Engineer: The target is a saccharopine dehydrogenase related protein from Bacilli.

Target sequence: MNILILGGNGAIARLVSEQIINDQDAHNVNISLFLRNTKRVDDLTKLSNIDSIEGDLDNYNSIVSAMDGQDLIFDATGAAATSERTKNIIKAMHTTTIKRIISINNLGIYDEVPGEFGIWNAKMVGNHTRYGRESADLLEQSGLDETTLRLAWLTNGNDTDYELTKKGENFKGTTVSRKSVADIVFKIVKNPNYLIHESVGINRPGTDGNRPQF

Starting binder: DEEDEEVLFIPFNEVEEFEDKLDAAENEEEIRKLIDKLIKRFPGFKKEVKGLDSFEELKKAVDKFLNKLRPF

Predicted structure:
Amino acid sequence: MNILILGGNGAIARLVSEQIINDQDAHNVNISLFLRNTKRVDDLTKLSNIDSIEGDLDNYNSIVSAMDGQDLIFDATGAAATSERTKNIIKAMHTTTIKRIISINNLGIYDEVPGEFGIWNAKMVGNHTRYGRESADLLEQSGLDETTLRLAWLTNGNDTDYELTKKGENFKGTTVSRKSVADIVFKIVKNPNYLIHESVGINRPGTDGNRPQF
Amino acid sequence: DEEDEEVLFIPFNEVEEFEDKLDAAENEEEIRKLIDKLIKRFPGFKKEVKGLDSFEELKKAVDKFLNKLRPF
């Protein structure tokens, strides 16, 4: 199985790469890290089964070239940047006939975060809630086997204590560890059919509050 | 442990732009121009570079700060 990780130097991307490399049942998984400055991941490409590909999500041809021979795309860059990058990714996936994508996104893109925390979060994220919604809508309409992970506010905790909420349910909690997000991505790597056509919220249980509970 | 005023959201592409400028900087003059932009955008960064006076120290401080800003 060949996995392309967009934004390969990100904290979540690194945790996913490390978890795959260290798992004996994932020894047949090859990782390609897509980023603009591949020198930033030289520590990772020294490991077996990881390589890097220089490219830019604003450069359509670089995305198509990077997708050659890949089975699964993990977009670790988030939709908060622009929906134009999502359009480039979708178009490249159709051109290369790759169907499976996992995308990280933000809590609140469906107005699903209740109470004072929801109001606070909308103010803090601002226009990027709209950009995240636009990205998610594009993916839903794309015909791809897509999964959207709507993340609570992120911590660097060592726990993998998390719960999922479905699209149409209220978002729960306020925080989640980056390690928990990497654990969900890793579960999809081991079972690529898990969460196809799902948009799930991800949070650590017991973190309810009017502000992120770090 | 962080207060509301210390919780920041910064877009991935804005971090990328600062990283590009860091990677392109070849000397102290160039890195200090980048630091001035970062201090204007994030005034608290001034304390993190106070007393540093070499290209390598300044570059390391900027890199550390950008890693703090990266959401994912």

All structures and outcomes here are computed predictions, and no binding has been measured.

The first step is p.Asp23Gln. Binder Asp23 hydrogen-bonds to target Asn37 and forms a salt bridge with Arg40. What happens?

Analyst: The calculation disfavors it. The variant cannot be placed reliably, so its contacts are uncertain, but losing the negative charge facing target Arg40 is a plausible cause.

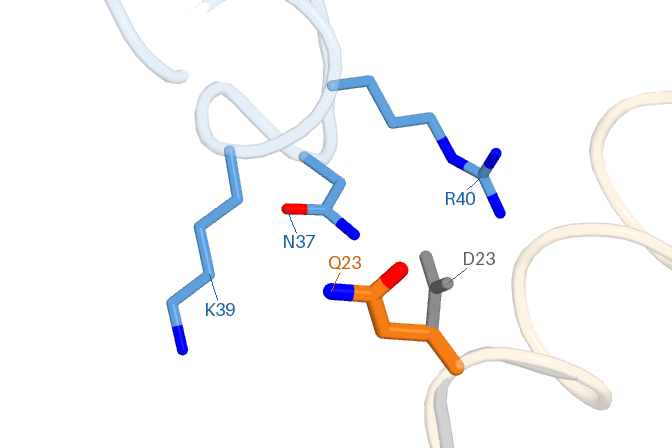
The p.Asp23Gln variant is overlaid on the earlier pose, with the old side chain gray, the new one orange, and target Asn37, Lys39 and Arg40 blue. Throughout, dashed lines are the polar contacts of just the one model drawn; the text follows the consensus of the predictions, so the two can differ.

Engineer: From the start again, what about p.Asp4Glu, p.Phe9Val and p.Asn13Thr? Phe9 rests against target Ala80, Val125 and His128, while Asp4 grazes Trp120 and Met124, and Asn13 grazes Arg85.

Analyst: The result is about level, so the baseline stays. Glu4 has no lasting contact, Val9 meets target Val125 and Trp153, and Thr13 brushes Ala81. Gains and losses might be cancelling.

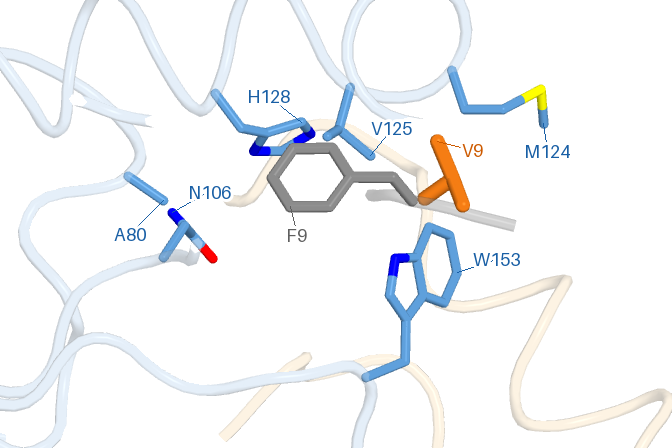
Mutation p.Phe9Val is shown with target Ala80, Val125, His128 and Trp153.

Engineer: And p.Asp4Asn, p.Gly51Ser and p.Phe72Tyr? Asp4 is peripheral and Gly51 unengaged. Phe72 nestles among target Ile12, Thr77, Gly78, Ile104, Leu151 and Leu154, with backbone hydrogen bonds to Ala11 and Ile12.

Analyst: Little changes, and none is kept. Asn4 reaches target Phe214, and Ser51 stays free. Tyr72 retains the old contacts and hydrogen-bonds to target Asn106, perhaps only repaying the cost of burying its hydroxyl.

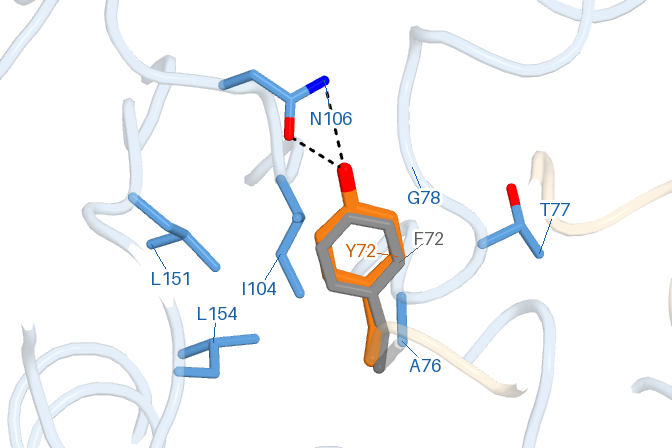
Mutation p.Phe72Tyr appears among target Ile104, Asn106, Leu151 and Leu154.

Engineer: What about p.Glu17Asp in helix 2? Glu17 has no consistent target partner.

Analyst: It comes out ahead in the prediction and becomes the baseline. Asp17 forms a salt bridge with target Arg36, binder Glu19 gains one with target Arg40, and binder Phe12 reaches target Gly7 and Gly10. The shorter side chain probably positions the same charge better.

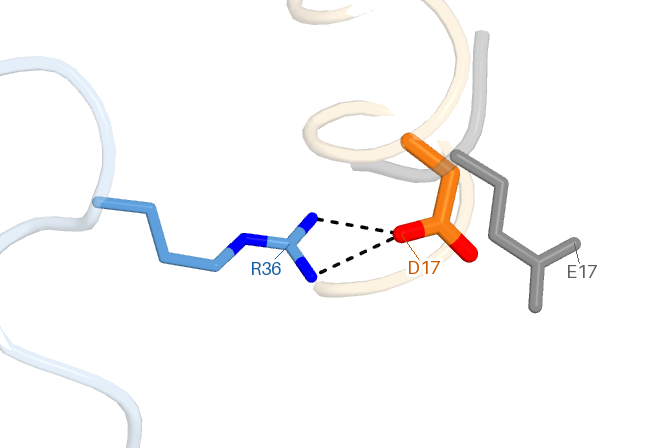
Mutation p.Glu17Asp is drawn beside target Arg36.

Engineer: Next come p.Val7Tyr, p.Phe12Tyr and p.Pro71Val. Val7, in a loop, touches target Trp120, Trp153 and Phe214. Phe12 lies against target Gly7, Gly10 and Thr77, and Pro71's backbone hydrogen-bonds to target Arg178.

Analyst: The calculation favors the set, and all are carried forward. Tyr12 and Val71 preserve those contacts, while Tyr7 adds target Arg211 and Pro212. A larger ring may cover this aromatic patch better, though this step cannot assign credit.

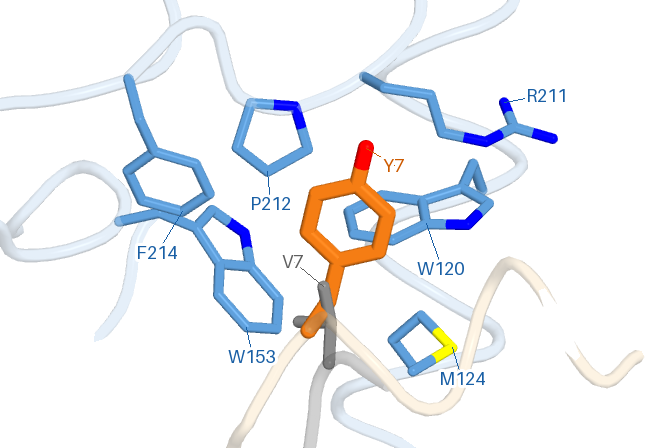
Mutation p.Val7Tyr is shown with target Trp120, Trp153, Arg211, Pro212 and Phe214.

Engineer: How do p.Asp4Glu, p.Asn13Thr and p.Arg41Lys fare? Asp4 now contacts target Trp120 and Met124 and pairs with Lys123 and Arg211. Asn13 leans on target Arg85, and binder Arg41 is unengaged.

Analyst: They come out ahead and join the baseline. Glu4 merely skims target Met124, and Lys41 remains free. Thr13 fits against target Thr77, Ala80 and Arg85, hydrogen-bonding to that arginine, while binder Tyr12 gains target Asn9. This closer fit may outweigh the lost salt bridges.

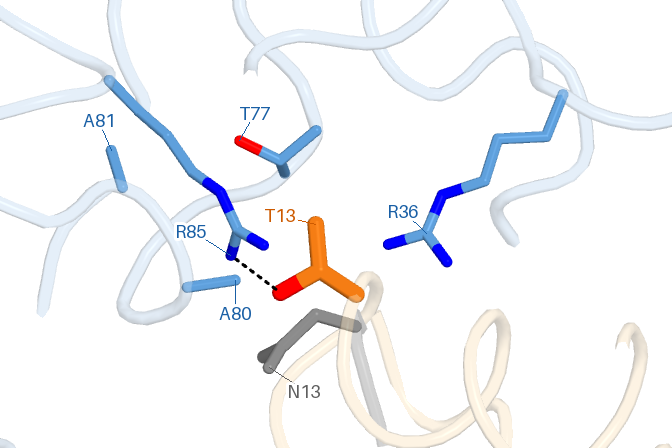
Mutation p.Asn13Thr appears with target Thr77, Ala80 and Arg85.

Engineer: What does p.Lys50Glu do? This loop lysine makes no stable target contact.

Analyst: The prediction is essentially unchanged, and Lys50 stays. Glu50 finds no partner either, which probably explains why reversing the charge matters little.

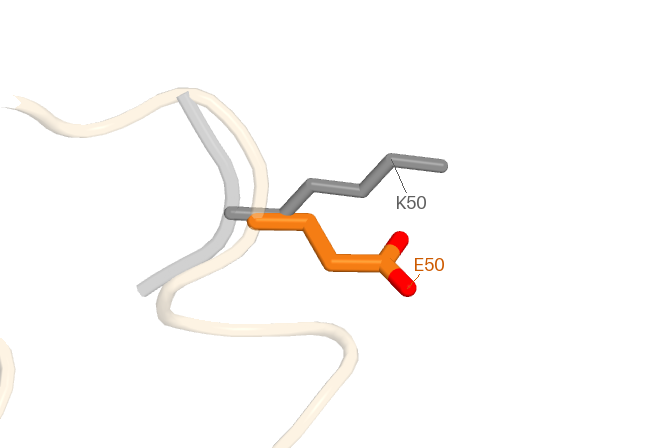
Mutation p.Lys50Glu is shown with no target residue near enough to draw.

Engineer: And p.Pro11Asp? This loop proline sits against target Ala80 and His128.

Analyst: It comes out behind and is dropped. Asp11 touches the same residues, so the contacts do not explain the result. Proline's rigidity may help shape the loop.

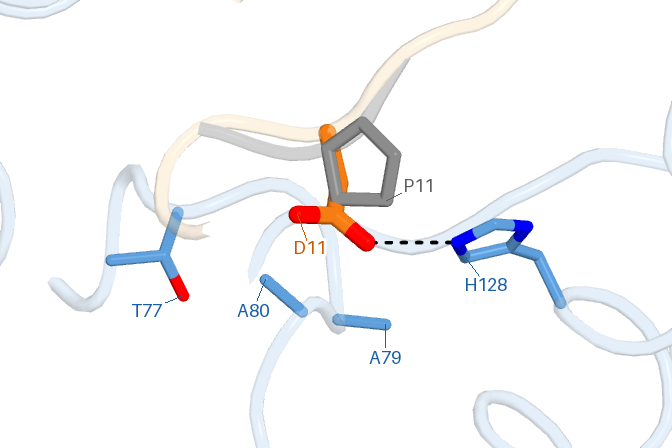
Mutation p.Pro11Asp is drawn with target Ala80 and His128.

Engineer: What about p.Phe9Tyr, p.Glu16Asp and p.Glu19Trp? Phe9 now touches target Asn106, Val125, His128 and Trp153. Glu16 pairs with target Arg36 and hydrogen-bonds to its backbone, and Glu19 pairs with target Arg40.

Analyst: The calculation disfavors them, so the baseline holds. Tyr9 adds a hydrogen bond to target Asn106. Asp16 keeps the salt bridge but loses the backbone bond, and Trp19 lies against target Arg40 without pairing charges. Either loss could contribute.

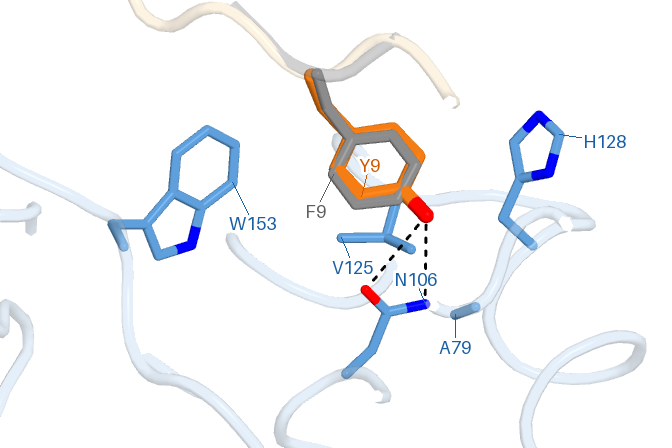
Mutation p.Phe9Tyr appears among target Asn106, Val125, His128 and Trp153.

Engineer: What happens with p.Thr13Asn alone? Thr13 contacts target Thr77 and Ala80 and hydrogen-bonds to Arg85.

Analyst: It falls far behind in the prediction. Asn13 still touches target Arg85, and its backbone bonds to Arg36, but threonine's other interactions vanish, as does binder Tyr12's contact with target Asn9. This reversal supports Thr13 as a source of the earlier gain.

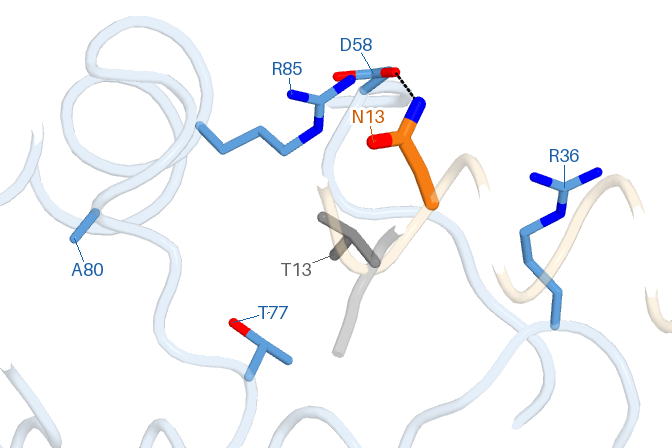
Mutation p.Thr13Asn is shown with target Arg36, Thr77, Ala80 and Arg85.

Engineer: And p.Thr13Trp, replacing the same threonine beside target Arg85?

Analyst: It is disfavored, and Thr13 stays. Trp13 touches target Leu57, Thr77 and Arg85 but loses Ala80 and the hydrogen bond. Bulk alone apparently cannot replace that polar fit.

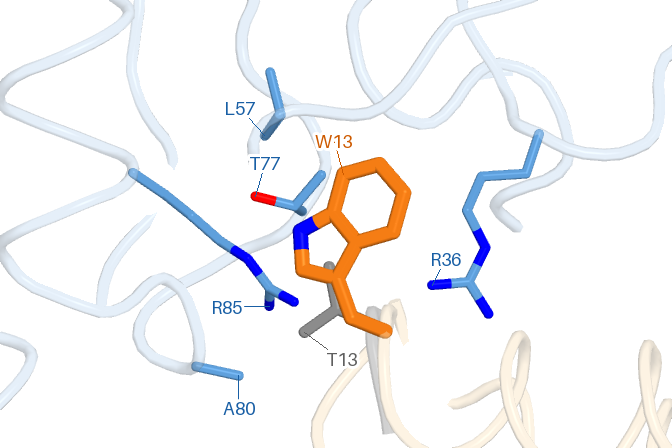
Mutation p.Thr13Trp is drawn with target Leu57, Thr77, Ala80 and Arg85.

Engineer: How about p.Tyr7Val? Tyr7 currently lies against target Trp120, Trp153, Pro212 and Phe214.

Analyst: Valine comes out behind and is discarded. In this design it holds no lasting target contact, suggesting that tyrosine's reach and broad ring help secure the patch.

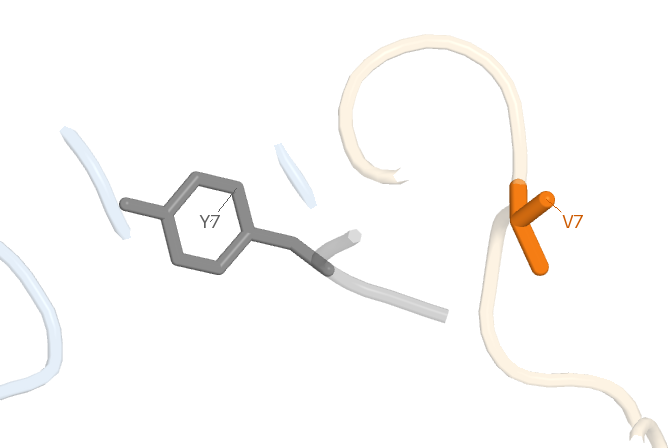
For p.Tyr7Val, the old binder is overlaid on the new pose, with no target residue near enough to draw.

Engineer: Next are p.Tyr7Leu, p.Asp63Ser and p.Arg70Ile. Tyr7 covers that patch, and Asp63 in helix 5 pairs with target Arg40. Binder Arg70 touches target Asn9 and Gly10, close to Arg40's like charge.

Analyst: The set is disfavored and left behind. On the target, Leu7 retains only Trp120 and Pro212, Ser63 just grazes Arg40, and Ile70 keeps Asn9 and Gly10. Reduced packing and the missing salt bridge may outweigh any relief from repulsion.

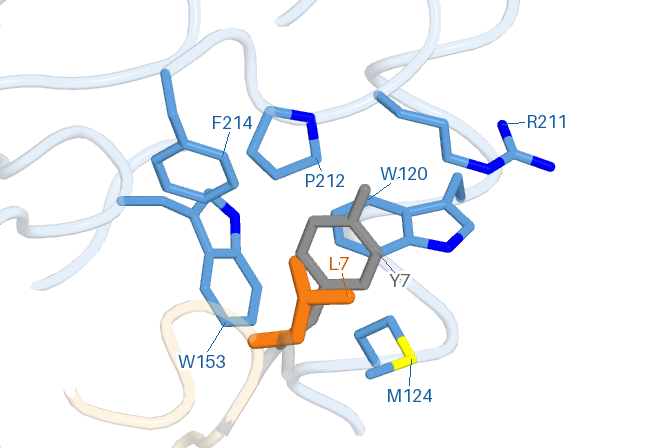
Mutation p.Tyr7Leu appears with target Trp120, Trp153, Pro212 and Phe214.

Engineer: What of p.Tyr7Val, p.Tyr12Asn and p.Arg70Leu? Tyr7 and Arg70 sit as before, and Tyr12 covers target Gly7, Asn9, Gly10 and Thr77.

Analyst: The calculation strongly disfavors them, and none is kept. Val7 disengages, while Asn12 and Leu70 make only glancing contacts. Glycines leave backbone exposed for a flat ring to cover, so losing Tyr12 plausibly adds to the cost of Val7, though its share is not isolated.

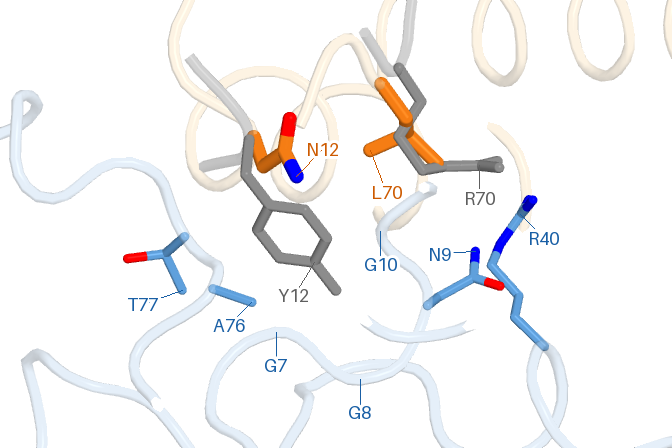
Mutations p.Tyr12Asn and p.Arg70Leu are shown with target Gly7, Asn9, Gly10, Arg40 and Thr77.

Engineer: And p.Thr13Tyr, p.Leu22Tyr and p.Asp63Trp? Thr13 hydrogen-bonds to target Arg85, Leu22 brushes target Arg40, and Asp63 pairs with that same Arg40.

Analyst: They finish about even with the baseline, which stays. Tyr13 contacts target Arg36, Leu57, Thr77 and Arg85 and hydrogen-bonds to Leu57's backbone. Tyr22 and Trp63 are unengaged, but binder Glu16 and Asp20 gain salt bridges to target Arg40. These replacements may offset the losses.

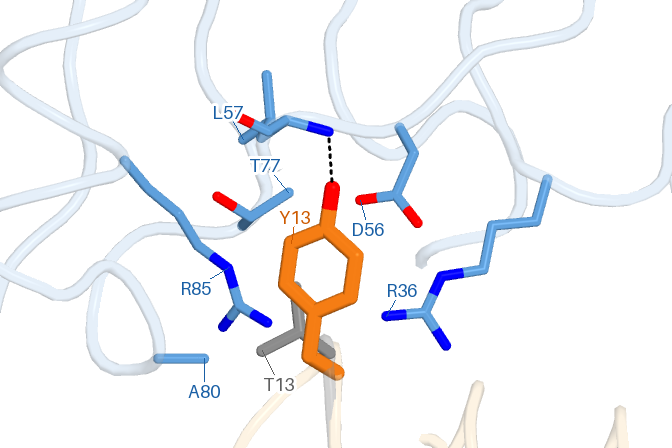
Mutation p.Thr13Tyr is drawn with target Arg36, Leu57, Thr77 and Arg85.

Engineer: What about p.Phe9Asn, p.Tyr12Leu and p.Asp20Asn? Phe9 touches target Asn106, Val125, His128 and Trp153, Tyr12 covers the target's glycine-rich loop, and Asp20 pairs with target Arg36.

Analyst: They come out far behind, and the binder shifts. On the target, Asn9 of the binder has only a backbone hydrogen bond to His128, Leu12 retains Gly7 and Thr77, and Asn20 bonds to Asn37. Binder Tyr7 loses most of its patch. Removing both rings and a charge together probably undermines the pose.

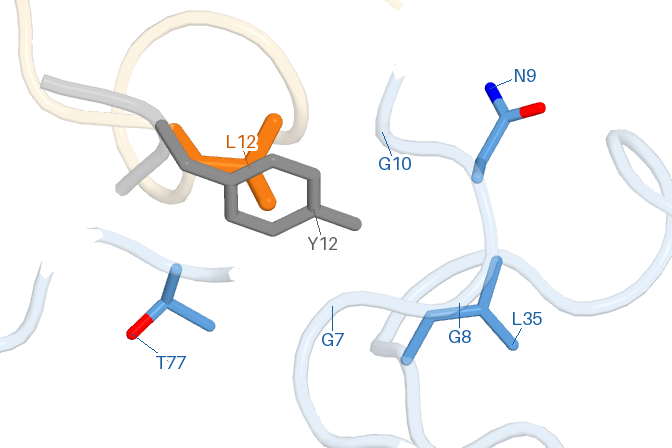
Mutation p.Tyr12Leu appears with target Gly7, Asn9, Gly10 and Thr77.

Engineer: Which design is best overall?

Analyst: The baseline carrying p.Asp4Glu, p.Val7Tyr, p.Phe12Tyr, p.Asn13Thr, p.Glu17Asp, p.Arg41Lys and p.Pro71Val. It is far ahead of the start in the prediction, with a confidently modelled interface.

Final sequence: DEEEEEYLFIPYTEVEDFEDKLDAAENEEEIRKLIDKLIKKFPGFKKEVKGLDSFEELKKAVDKFLNKLRVF

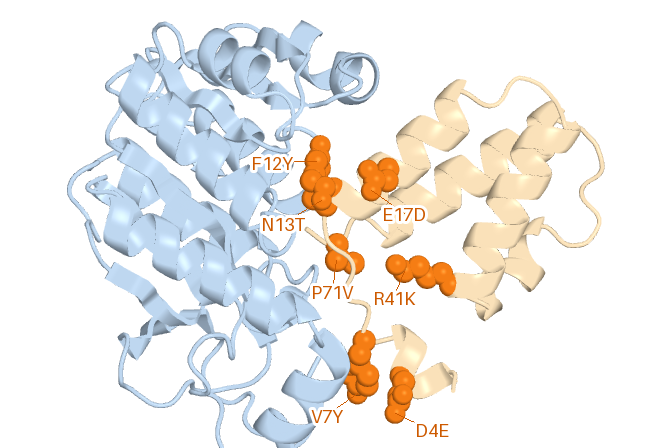
The final complex shows the target in pale blue and the binder in pale orange, with side chains that differ from the start as orange spheres.

Engineer: What does this target want from a binder?

Analyst: The predictions favor acidic side chains facing its arginines: binder Glu16, Asp17 and Asp20 at target Arg36, and binder Glu19, Asp23 and Asp63 at target Arg40. They also favor rings, with Tyr7 on the target's aromatic patch, Phe9 beside target Val125 and His128, and Tyr12 over the glycine-rich loop. Position 13 suits threonine, which combines close packing with a side-chain hydrogen bond. The binder's Val71 and Phe72 supply backbone hydrogen bonds to target Arg178, Ala11 and Ile12.

Single mutations support Tyr7, Pro11, Thr13, Asp17 and Asp23, while the rest is inferred from contacts and combined changes. The predictions argue against shrinking the rings, neutralizing Asp23, putting aspartate at position 11, or placing asparagine or tryptophan at position 13.